# Editing an antibody Fv against a maleylpyruvate isomerase N-terminal domain protein

The binder covers a largely helical surface of its target, where small hydrophobic side chains lie among histidines and charged residues. The target is a maleylpyruvate isomerase N-terminal domain-containing protein from Micrococcales, possibly represented here by a single domain, and the binder is an antibody Fv. Every structure is a prediction, and every verdict on binding is computed from it rather than measured.

Target sequence: MTEHASQLCRQAQARLMHRVVQLTDKDIRSPSLLPDWTVGHVLTHLARNADAHSRRLSGALHGRDVPKYESGQEQRRNEIQEGSTRSAREIIADLNVSMSHLEEIFTQCTSSRVA

Starting Fv: VH: QVQLQQSDAELVKPGASVKISCKASGYTYTKDESHWAKQKPEQGLEWIGYILDDFYLIKYNEKFKGKATLTADKSSSTAYMQLNSLTSEDSAVYFCKRAHLDHWGQGTTLTVSS VL: DIQMTQSPASLSVSVGETVTITCRASENIVGLLAWYQQKQGKSPQLLVYAAKNDNDGVPSRFSGSGSGTQYSLKINSLQSEDFGSYYCQHNLGGRWTFGGGTRLEIK

The two are predicted to dock like this:
């Protein structure tokens, strides 16, 4: 079950990154389907969502109290806005890194439950 | 403006341990992986592993499990790699890199000699 | 683990020639491949990220291409400062694997 989820996450990461690696600086400045957001905003948002899931899952996996995962919504909005102005290289790296953290934590969940 | 500064070259005896540091300055992203690589003279690059303390993630190349121990101090933006039970096969240049940066640390030369 | 097979291991060429270096991955790495140049005694320097994109400040004579499992770095009209070693590296899923390297030498 957890191993199946880890495989699905890895497959989803690969599919997303296949499309994302082709994006140029011009592409990431382009309007998205969301009002007032560029493609850069959307990709940065996805990276920050992956970080949020990683923090929650990591806390659960290690049986730890992690009371301060993220700051409030204002800081999240600022992070997305600041992140949206980065180059394609930086956004691609950010998304790859954020998604790989989540995949690795799922893998650790699989290893912990084998017994 | 972002700099990755590694600790100075080391000359050590077989069987000893050494701890190499990599300090980031001018860089404020704290959720970044700190990677390490080894390069022996006249040879290619080998990935050792990475650490991301925020998520309690440490990943090693299987070849380096037991040889390398990765730690980090988030308050000083410094990553560390300890190498244990040194032999001449550990003589190499060791590089650090943050995953989000496009450049590497300057390298730390380790010489293990009797 | 993903294996990277880089070729050739060395090349002896003259200034002005065009060279191509290749990397084959043991499985699809979806374009998450970088090319580095390394001068003797120096750290690696990023040339190309995401298979096809020149890093800031990299001369246009360097170009990357490829997808899936096959990737190439082409250097057009080689300059004297281009001699050194070249490495490919994949970084899909946070795990890194380097190609064996290509030493580019003056003929």
């Amino acid at each position: 079950m957890t191993e199946h989820a880890s495989q699905l996450c890895r497959q989803a990461q690969a599919r997303l990154m296949h499309r994302v690696v082709q994006l140029t600086d011009k592409d990431i400045r382009s309007p998205s389907l969301l009002p007032d957001w560029t493609v850069g905003h959307v990709l940065t948002h996805l990276a920050r969502n992956a970080d949020a899931h990683s923090r929650r899952l990591s806390g659960a996996l290690h049986g730890r109290d992690v009371p301060k995962y993220e700051s409030g919504q204002e800081q999240r909005r600022n992070e997305i806005q600041e992140g949206s102005t980065r180059s394609a290289r930086e956004i691609i790296a950010d998304l790859n890194v954020s998604m790989s953290h989540l995949e690795e934590i799922f893998t650790q969940c699989t290893s912990s439950r084998v017994a | 403006q972002v700099q990755l500064q590694q600790s100075d070259a080391e000359l050590v005896k077989p069987g000893a341990s050494v701890k190499i540091s990599c300090k980031a300055s001018g860089y404020t992203y704290t959720k970044d992986e700190s990677h390490w690589a080894k390069q022996k003279p006249e040879q290619g690059l080998e990935w050792i592993g990475y650490i991301l303390d925020d998520f309690y993630l440490i990943k090693y190349n299987e070849k380096f499990k037991g040889k390398a121990t990765l730690t980090a101090d988030k308050s000083s933006s410094t990553a560390y790699m300890q190498l244990n039970s040194l032999t001449s096969e550990d003589s190499a240049v060791y590089f650090c890199k943050r995953a989000h940066l496009d450049h590497w640390g300057q390298g730390t030369t380790l010489t293990v000699s009797s | 683990d993903i294996q990277m097979t880089q070729s050739p291991a060395s090349l002896s060429v003259s200034v002005g020639e065009t060279v191509t270096i290749t990397c084959r991955a043991s499985e699809n790495i979806v374009g998450l491949l970088a090319w580095y140049q390394q001068k003797q005694g120096k750290s690696p320097q990023l040339l190309v990220y995401a298979a096809k994109n020149d890093n800031d400040g990299v001369p246009s004579r360097f170009s990357g291409s490829g997808s899936g499992t096959q990737y190439s770095l082409k250097i057009n009209s080689l300059q004297s400062e281009d001699f050194g070693s070249y490495y490919c590296q994949h970084n899909l899923g946070g795990r890194w694997t380097f190609g064996g390297g290509t030493r580019l030498e003056i003929k």

Numbering is sequential along each chain. Binder residues carry the prefix VH or VL, and unprefixed residues belong to the target. Each candidate is built from, and compared with, the current lead, which is initially the starting Fv.

## VH Y56D

The calculation is essentially indifferent to VH Y56D in CDR-H2, and the current lead stands. The tyrosine rests against H62 and R64 and hydrogen-bonds to the latter, whereas aspartate forms only a salt bridge with R64. Charge pairing plausibly offsets the lost ring contact.

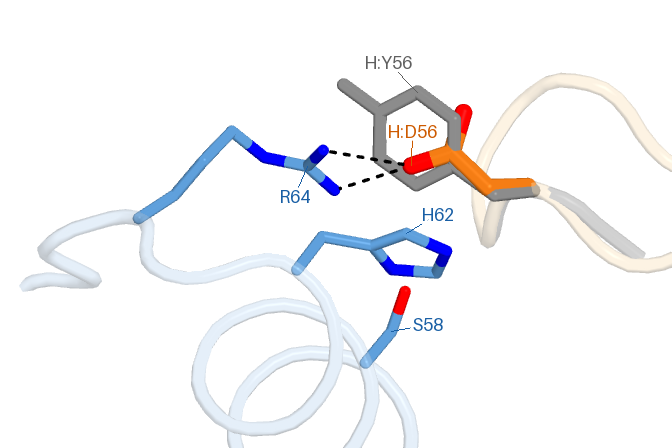
VH Y56D near S58, H62 and R64, with the old side chain gray, the new one orange and target residues blue. Here and below, any dashes link polar atoms that lie close in one sampled model; a bond that most other predictions lack is treated as absent in the text.

## VL N91S and VL G93R

Together, the CDR-L3 edits VL N91S and VL G93R are favored by the calculation and enter the current lead. Serine keeps the backbone hydrogen bond to N96 and adds one through its side chain. Arginine reaches R10 and E103, where glycine only skimmed the surface. Hydrogen bonds also appear from VH H100 to D94 and from the VL G94 backbone to S100. The richer polar network may explain the gain, but neither edit can be credited alone.

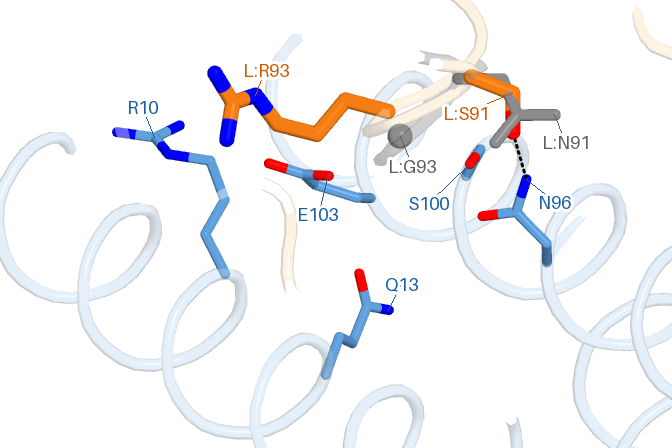
VL N91S and VL G93R with R10, Q13, N96, S100 and E103.

## VH L57Y and VH K59Q

The calculation disfavors the CDR-H2 pair VH L57Y and VH K59Q, which is discarded. Tyrosine retains the leucine's contacts with H101 and E104 but misses I105, and neutral glutamine forfeits the lysine's salt bridge to E104. VH E33 also loses H101, and VH F55 loses I105. New salt bridges from VH K31 to D51 and D94 apparently cannot compensate for this loosening.

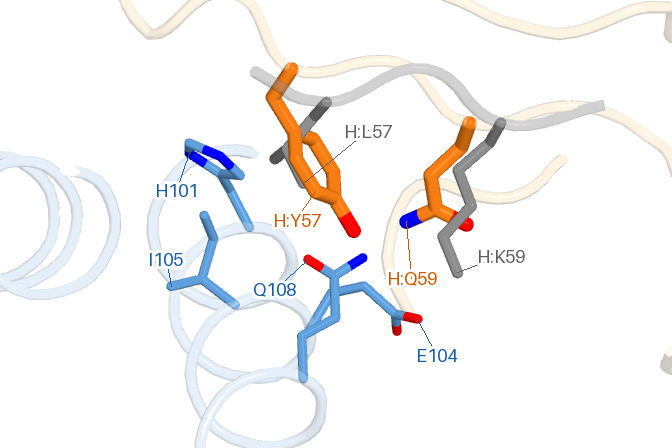
VH L57Y and VH K59Q beside H101, E104, I105 and Q108.

## VH Y56F and VL Y49G

Combining VH Y56F with the framework edit VL Y49G is disfavored, so neither is kept. Phenylalanine lies against H62 and R64 and gains a backbone hydrogen bond to Q108, but lacks the tyrosine's hydrogen bond to R64. Glycine removes the ring that lay against R89, and VH H100 loses its hydrogen bonds to R89 and D94, although VH D102 gains a salt bridge to R89. Either edit could be responsible.

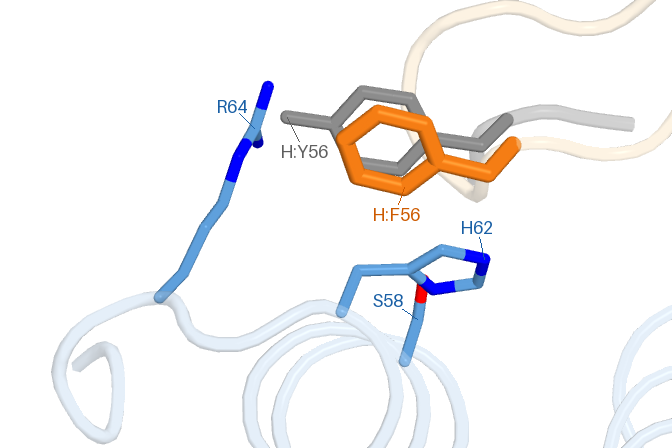
VH Y56F with S58, H62 and R64.

## VL V30A and VL G31P

VL V30A with VL G31P, both in CDR-L1, is strongly disfavored by the calculation and set aside. Valine covers A14 and H18, while the smaller alanine only grazes H18. Proline adds contact with H18 and V21, yet VL L32 leaves M17 and VL S91 loses its backbone hydrogen bond to N96. Reduced hydrophobic cover, a constrained loop or both may account for the fall.

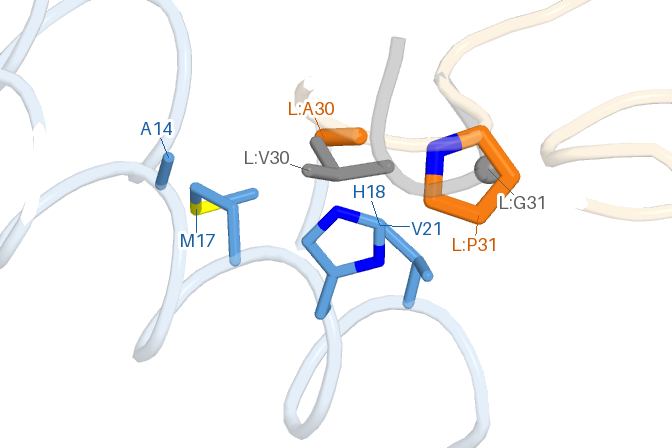
VL V30A and VL G31P beside A14, M17, H18 and V21.

## VH D102F

VH D102F in CDR-H3 leaves the prediction about level and is not retained. The ring extends the aspartate's contact with R89 to E90 and A93, and VL N55 gains a hydrogen bond to R89 as the VH H100 backbone loses its own. These changes seem to cancel.

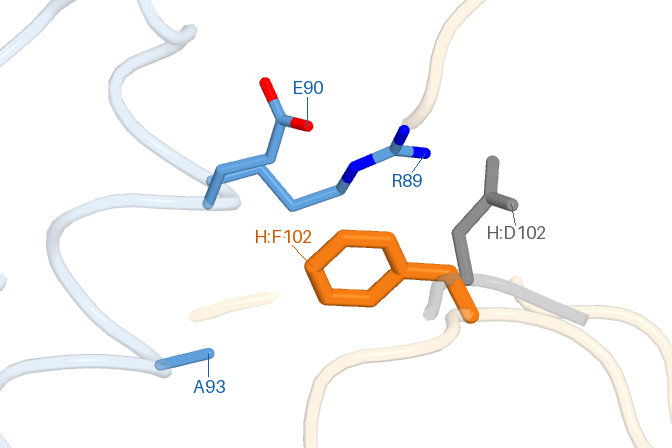
VH D102F against R89, E90 and A93.

## VH D54Y

The calculation favors VH D54Y in CDR-H2, and this candidate becomes the current lead. Aspartate makes no consistent target contact, tyrosine merely brushes R55, and the VL G94 backbone hydrogen bond to S100 disappears. The contacts therefore do not explain the improvement.

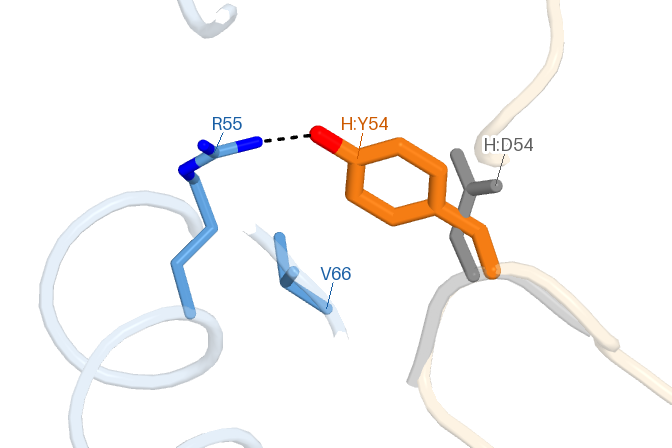
VH D54Y near R55 and V66.

## VH E33D

Shortening a CDR-H1 side chain through VH E33D is favored, and the edit is carried forward. Aspartate gives up the glutamate's contact with V97 but still lies against H101 and hydrogen-bonds to it. The VL G94 backbone bond to S100 returns. A shorter acid may serve the histidine while keeping its charge away from the hydrophobic valine.

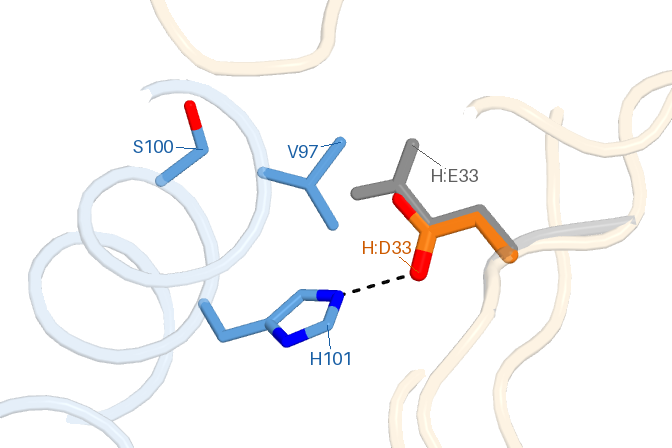
VH E33D with V97, S100 and H101.

## VH K31N and VH D102W

The candidate carrying VH K31N and VH D102W is disfavored and dropped. In CDR-H1, asparagine hydrogen-bonds to D51, which the lysine lay against, but removes a positive charge beside that acid. Tryptophan contacts R89 as the aspartate did, and the hydrogen bond to R89 again passes from the VH H100 backbone to VL N55. The tolerance of phenylalanine at VH 102 casts some suspicion on VH K31N, though tryptophan's bulk could also matter.

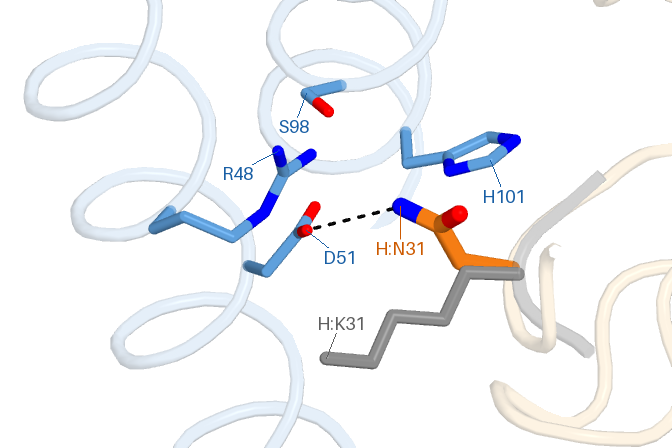
VH K31N among R48, D51, S98 and H101.

## VL N53K

VL N53K in CDR-L2 is neither favored nor disfavored, leaving the current lead unchanged. Where asparagine makes only glancing contact, lysine lies along Q22 and hydrogen-bonds to the backbone of V21 and L23. VL L32 loses V21, however, and the contacts around R89 rearrange, which may offset the additions.

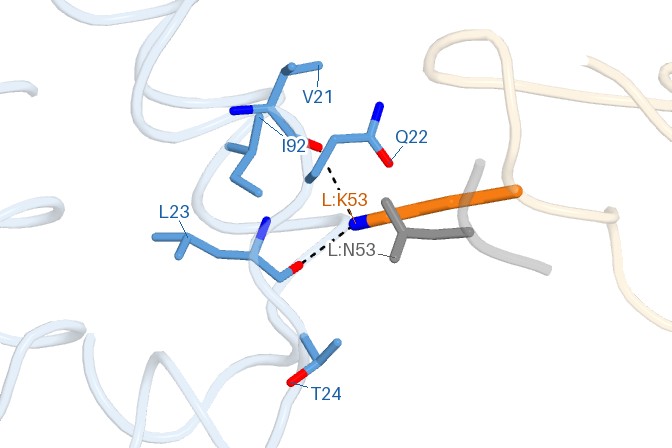
VL N53K near V21, Q22, L23, T24 and I92.

## VH Y56D and VH H100P

The calculation disfavors VH Y56D combined with the CDR-H3 edit VH H100P, and the pair is abandoned. Aspartate keeps H62 and trades the tyrosine's V66 contact for a salt bridge to R64. Proline keeps the histidine's contacts with D94 and V97 and adds A93, but the backbone hydrogen bond to R89 is lost. Because VH Y56D was neutral in an earlier background, proline is the likelier cause.

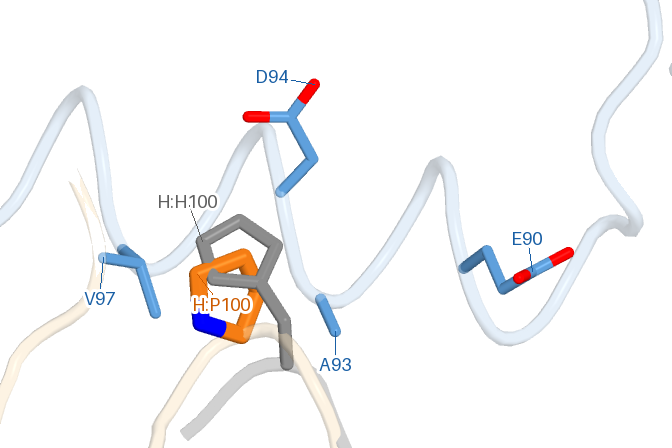
VH H100P with E90, A93, D94 and V97.

## VH H100P

On its own, VH H100P is also disfavored and is not adopted. Proline again sits against A93, D94 and V97 without the backbone bond to R89, and VH D102 slips off that arginine. This edit thus suffices for a penalty. Neutral candidates also lose that bond, so the missing imidazole or a stiffer loop may matter more.

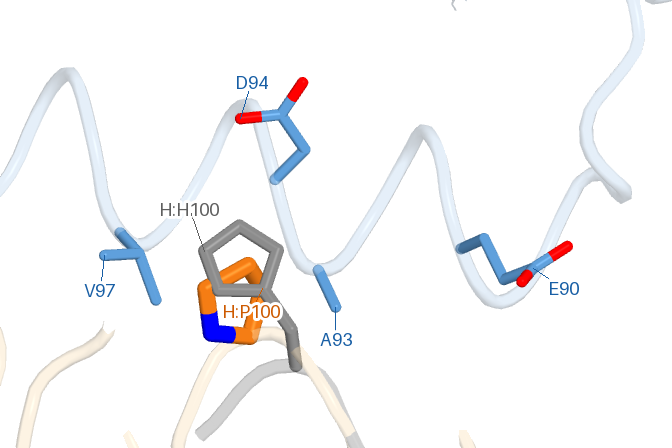
VH H100P beside E90, A93, D94 and V97.

## VL Y49H and VL R93F

Pairing VL Y49H with VL R93F makes little difference to the calculation, and the current lead remains. Histidine preserves the tyrosine's contact with R89. Phenylalanine touches R10 and Q13, giving up E103 but relieving the like-charge approach of arginine to R10. Elsewhere, VH Y54 gains a hydrogen bond to R55 and VH K59 loses its salt bridge to E104. A positive charge at VL 93 appears dispensable in this combination.

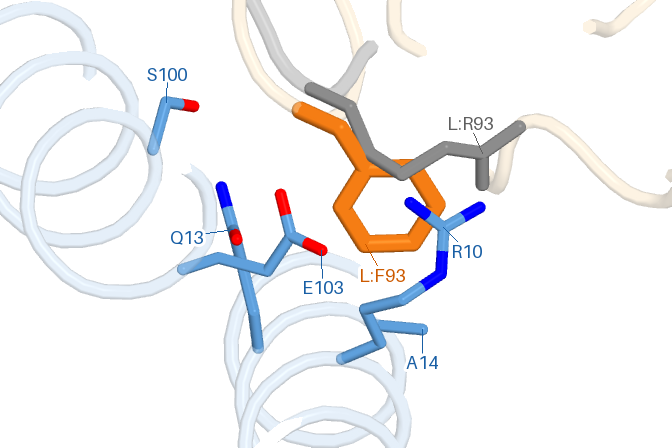
VL R93F with R10, Q13, A14, S100 and E103.

## VL V30I

The prediction holds roughly steady with VL V30I, which is not taken forward. Isoleucine covers A14 and H18 just as valine does, while VL L32 loses M17 and VL S91 its side-chain hydrogen bond to N96. The site seems to accept either branched side chain, with no reward for extra size.

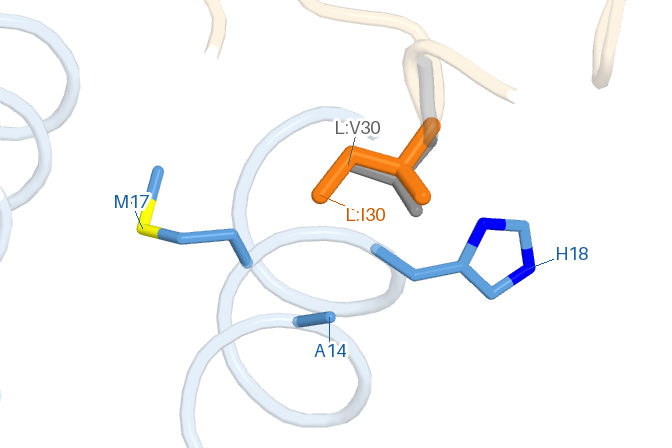
VL V30I beside A14, M17 and H18.

## VL G94P

VL G94P in CDR-L3 is heavily disfavored by the calculation and is discarded. Proline touches S100 but loses the glycine's backbone hydrogen bond to it. VL S91 loses its side-chain bond to N96, and VL A50 shifts from V21 to Q22. An earlier lead managed without the S100 bond, so the large penalty probably involves proline's restriction of the backbone as well.

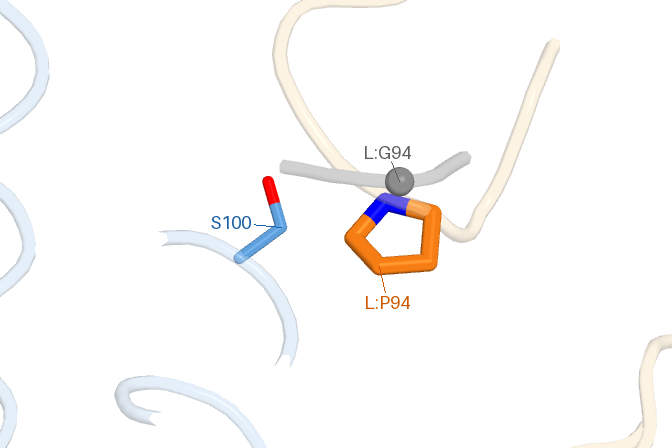
VL G94P next to S100.

## VH Y56F and VL N53T

The calculation disfavors VH Y56F together with VL N53T, so the current lead is kept. Phenylalanine maintains the contacts with H62 and V66 and adds R64, while threonine loses the asparagine's faint contact with V21, L23 and T24. These small changes do not explain the decline. Both candidates containing VH Y56F are disfavored, but neither isolates it.

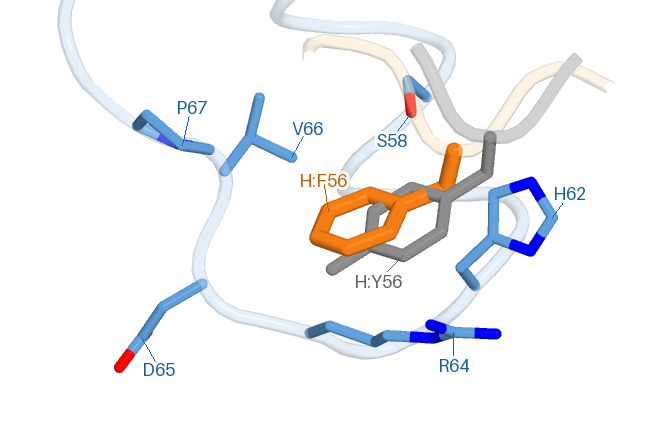
VH Y56F among S58, H62, R64, D65, V66 and P67.

## VH L101G

VH L101G in CDR-H3 is disfavored and goes no further. Leucine and glycine alike scarcely reach R89, but the flanking VH H100 and VH D102 both lose their contacts with it. Similar losses occur in neutral candidates, so they are an incomplete explanation. The leucine may mainly support the shape of the loop.

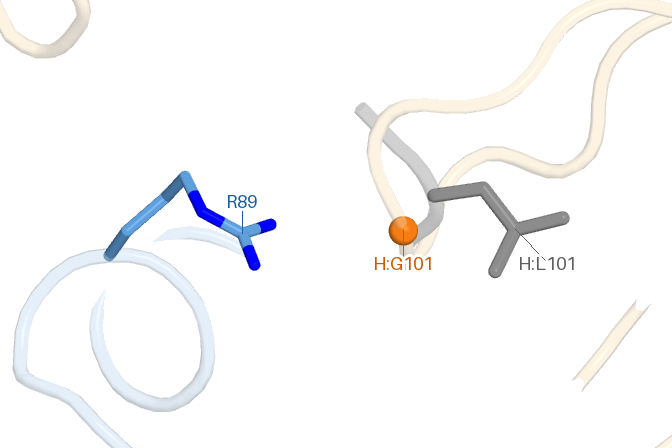
VH L101G near R89.

## VH F55D

The calculation strongly disfavors VH F55D in CDR-H2, and the edit is left out. Phenylalanine nests among D51, S54, R55, H101 and I105, with its backbone hydrogen-bonded to S58. Aspartate loses all of this and only grazes R64. VH D33 also loses its bond to H101, and VH H100 leaves V97. The ring probably anchors the VH side of the interface, in a site that a small acid cannot fill and where D51 would repel it.

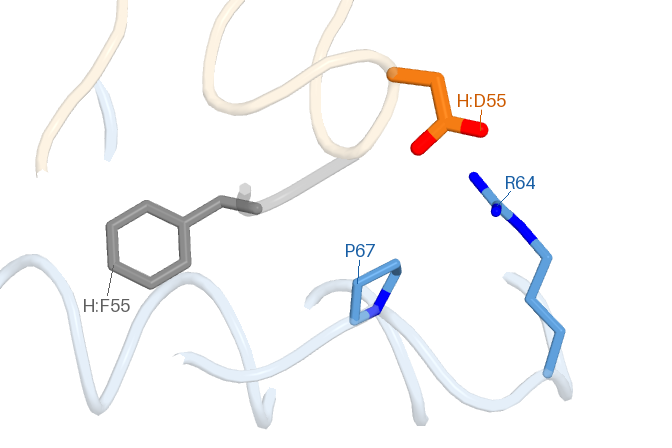
VH F55D with R64 and P67, the old binder overlaid on the new pose.

## The resulting design

The best design carries VH E33D, VH D54Y, VL N91S and VL G93R. The calculation favors it over the starting Fv by a wide margin, and its interface is predicted with confidence.

Final Fv: VH: QVQLQQSDAELVKPGASVKISCKASGYTYTKDDSHWAKQKPEQGLEWIGYILDYFYLIKYNEKFKGKATLTADKSSSTAYMQLNSLTSEDSAVYFCKRAHLDHWGQGTTLTVSS VL: DIQMTQSPASLSVSVGETVTITCRASENIVGLLAWYQQKQGKSPQLLVYAAKNDNDGVPSRFSGSGSGTQYSLKINSLQSEDFGSYYCQHSLRGRWTFGGGTRLEIK

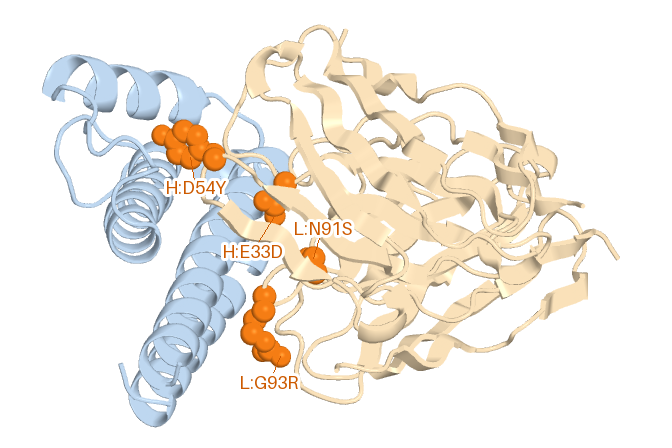
The final complex, with the target pale blue, the binder pale orange and side chains that differ from the start as orange spheres.

## What the target wants from a binder

The predictions favor an interface built around the aromatic ring of VH F55, seated between D51, S54, R55, H101 and I105. Beside it, they prefer a short acid at VH 33 for H101 and tyrosine over aspartate at VH 54. VH L57 and VH K59, tested only together, supply hydrophobic contact with I105 and a positive partner for E104. CDR-H3 fares better with histidine at VH 100, against D94 and V97, and leucine at VH 101.

In VL, the predictions favor serine at 91 for N96 jointly with a large side chain at 93 near R10, and glycine at 94 beside S100. Valine or isoleucine at VL 30 suits A14 and H18.

The calculation argues against aspartate at VH 55, glycine at VH 101, proline at VH 100 or VL 94, and the VL V30A and VL G31P pair. Added peripheral contacts, as from VH D102F or VL N53K, bring no clear gain in predicted binding.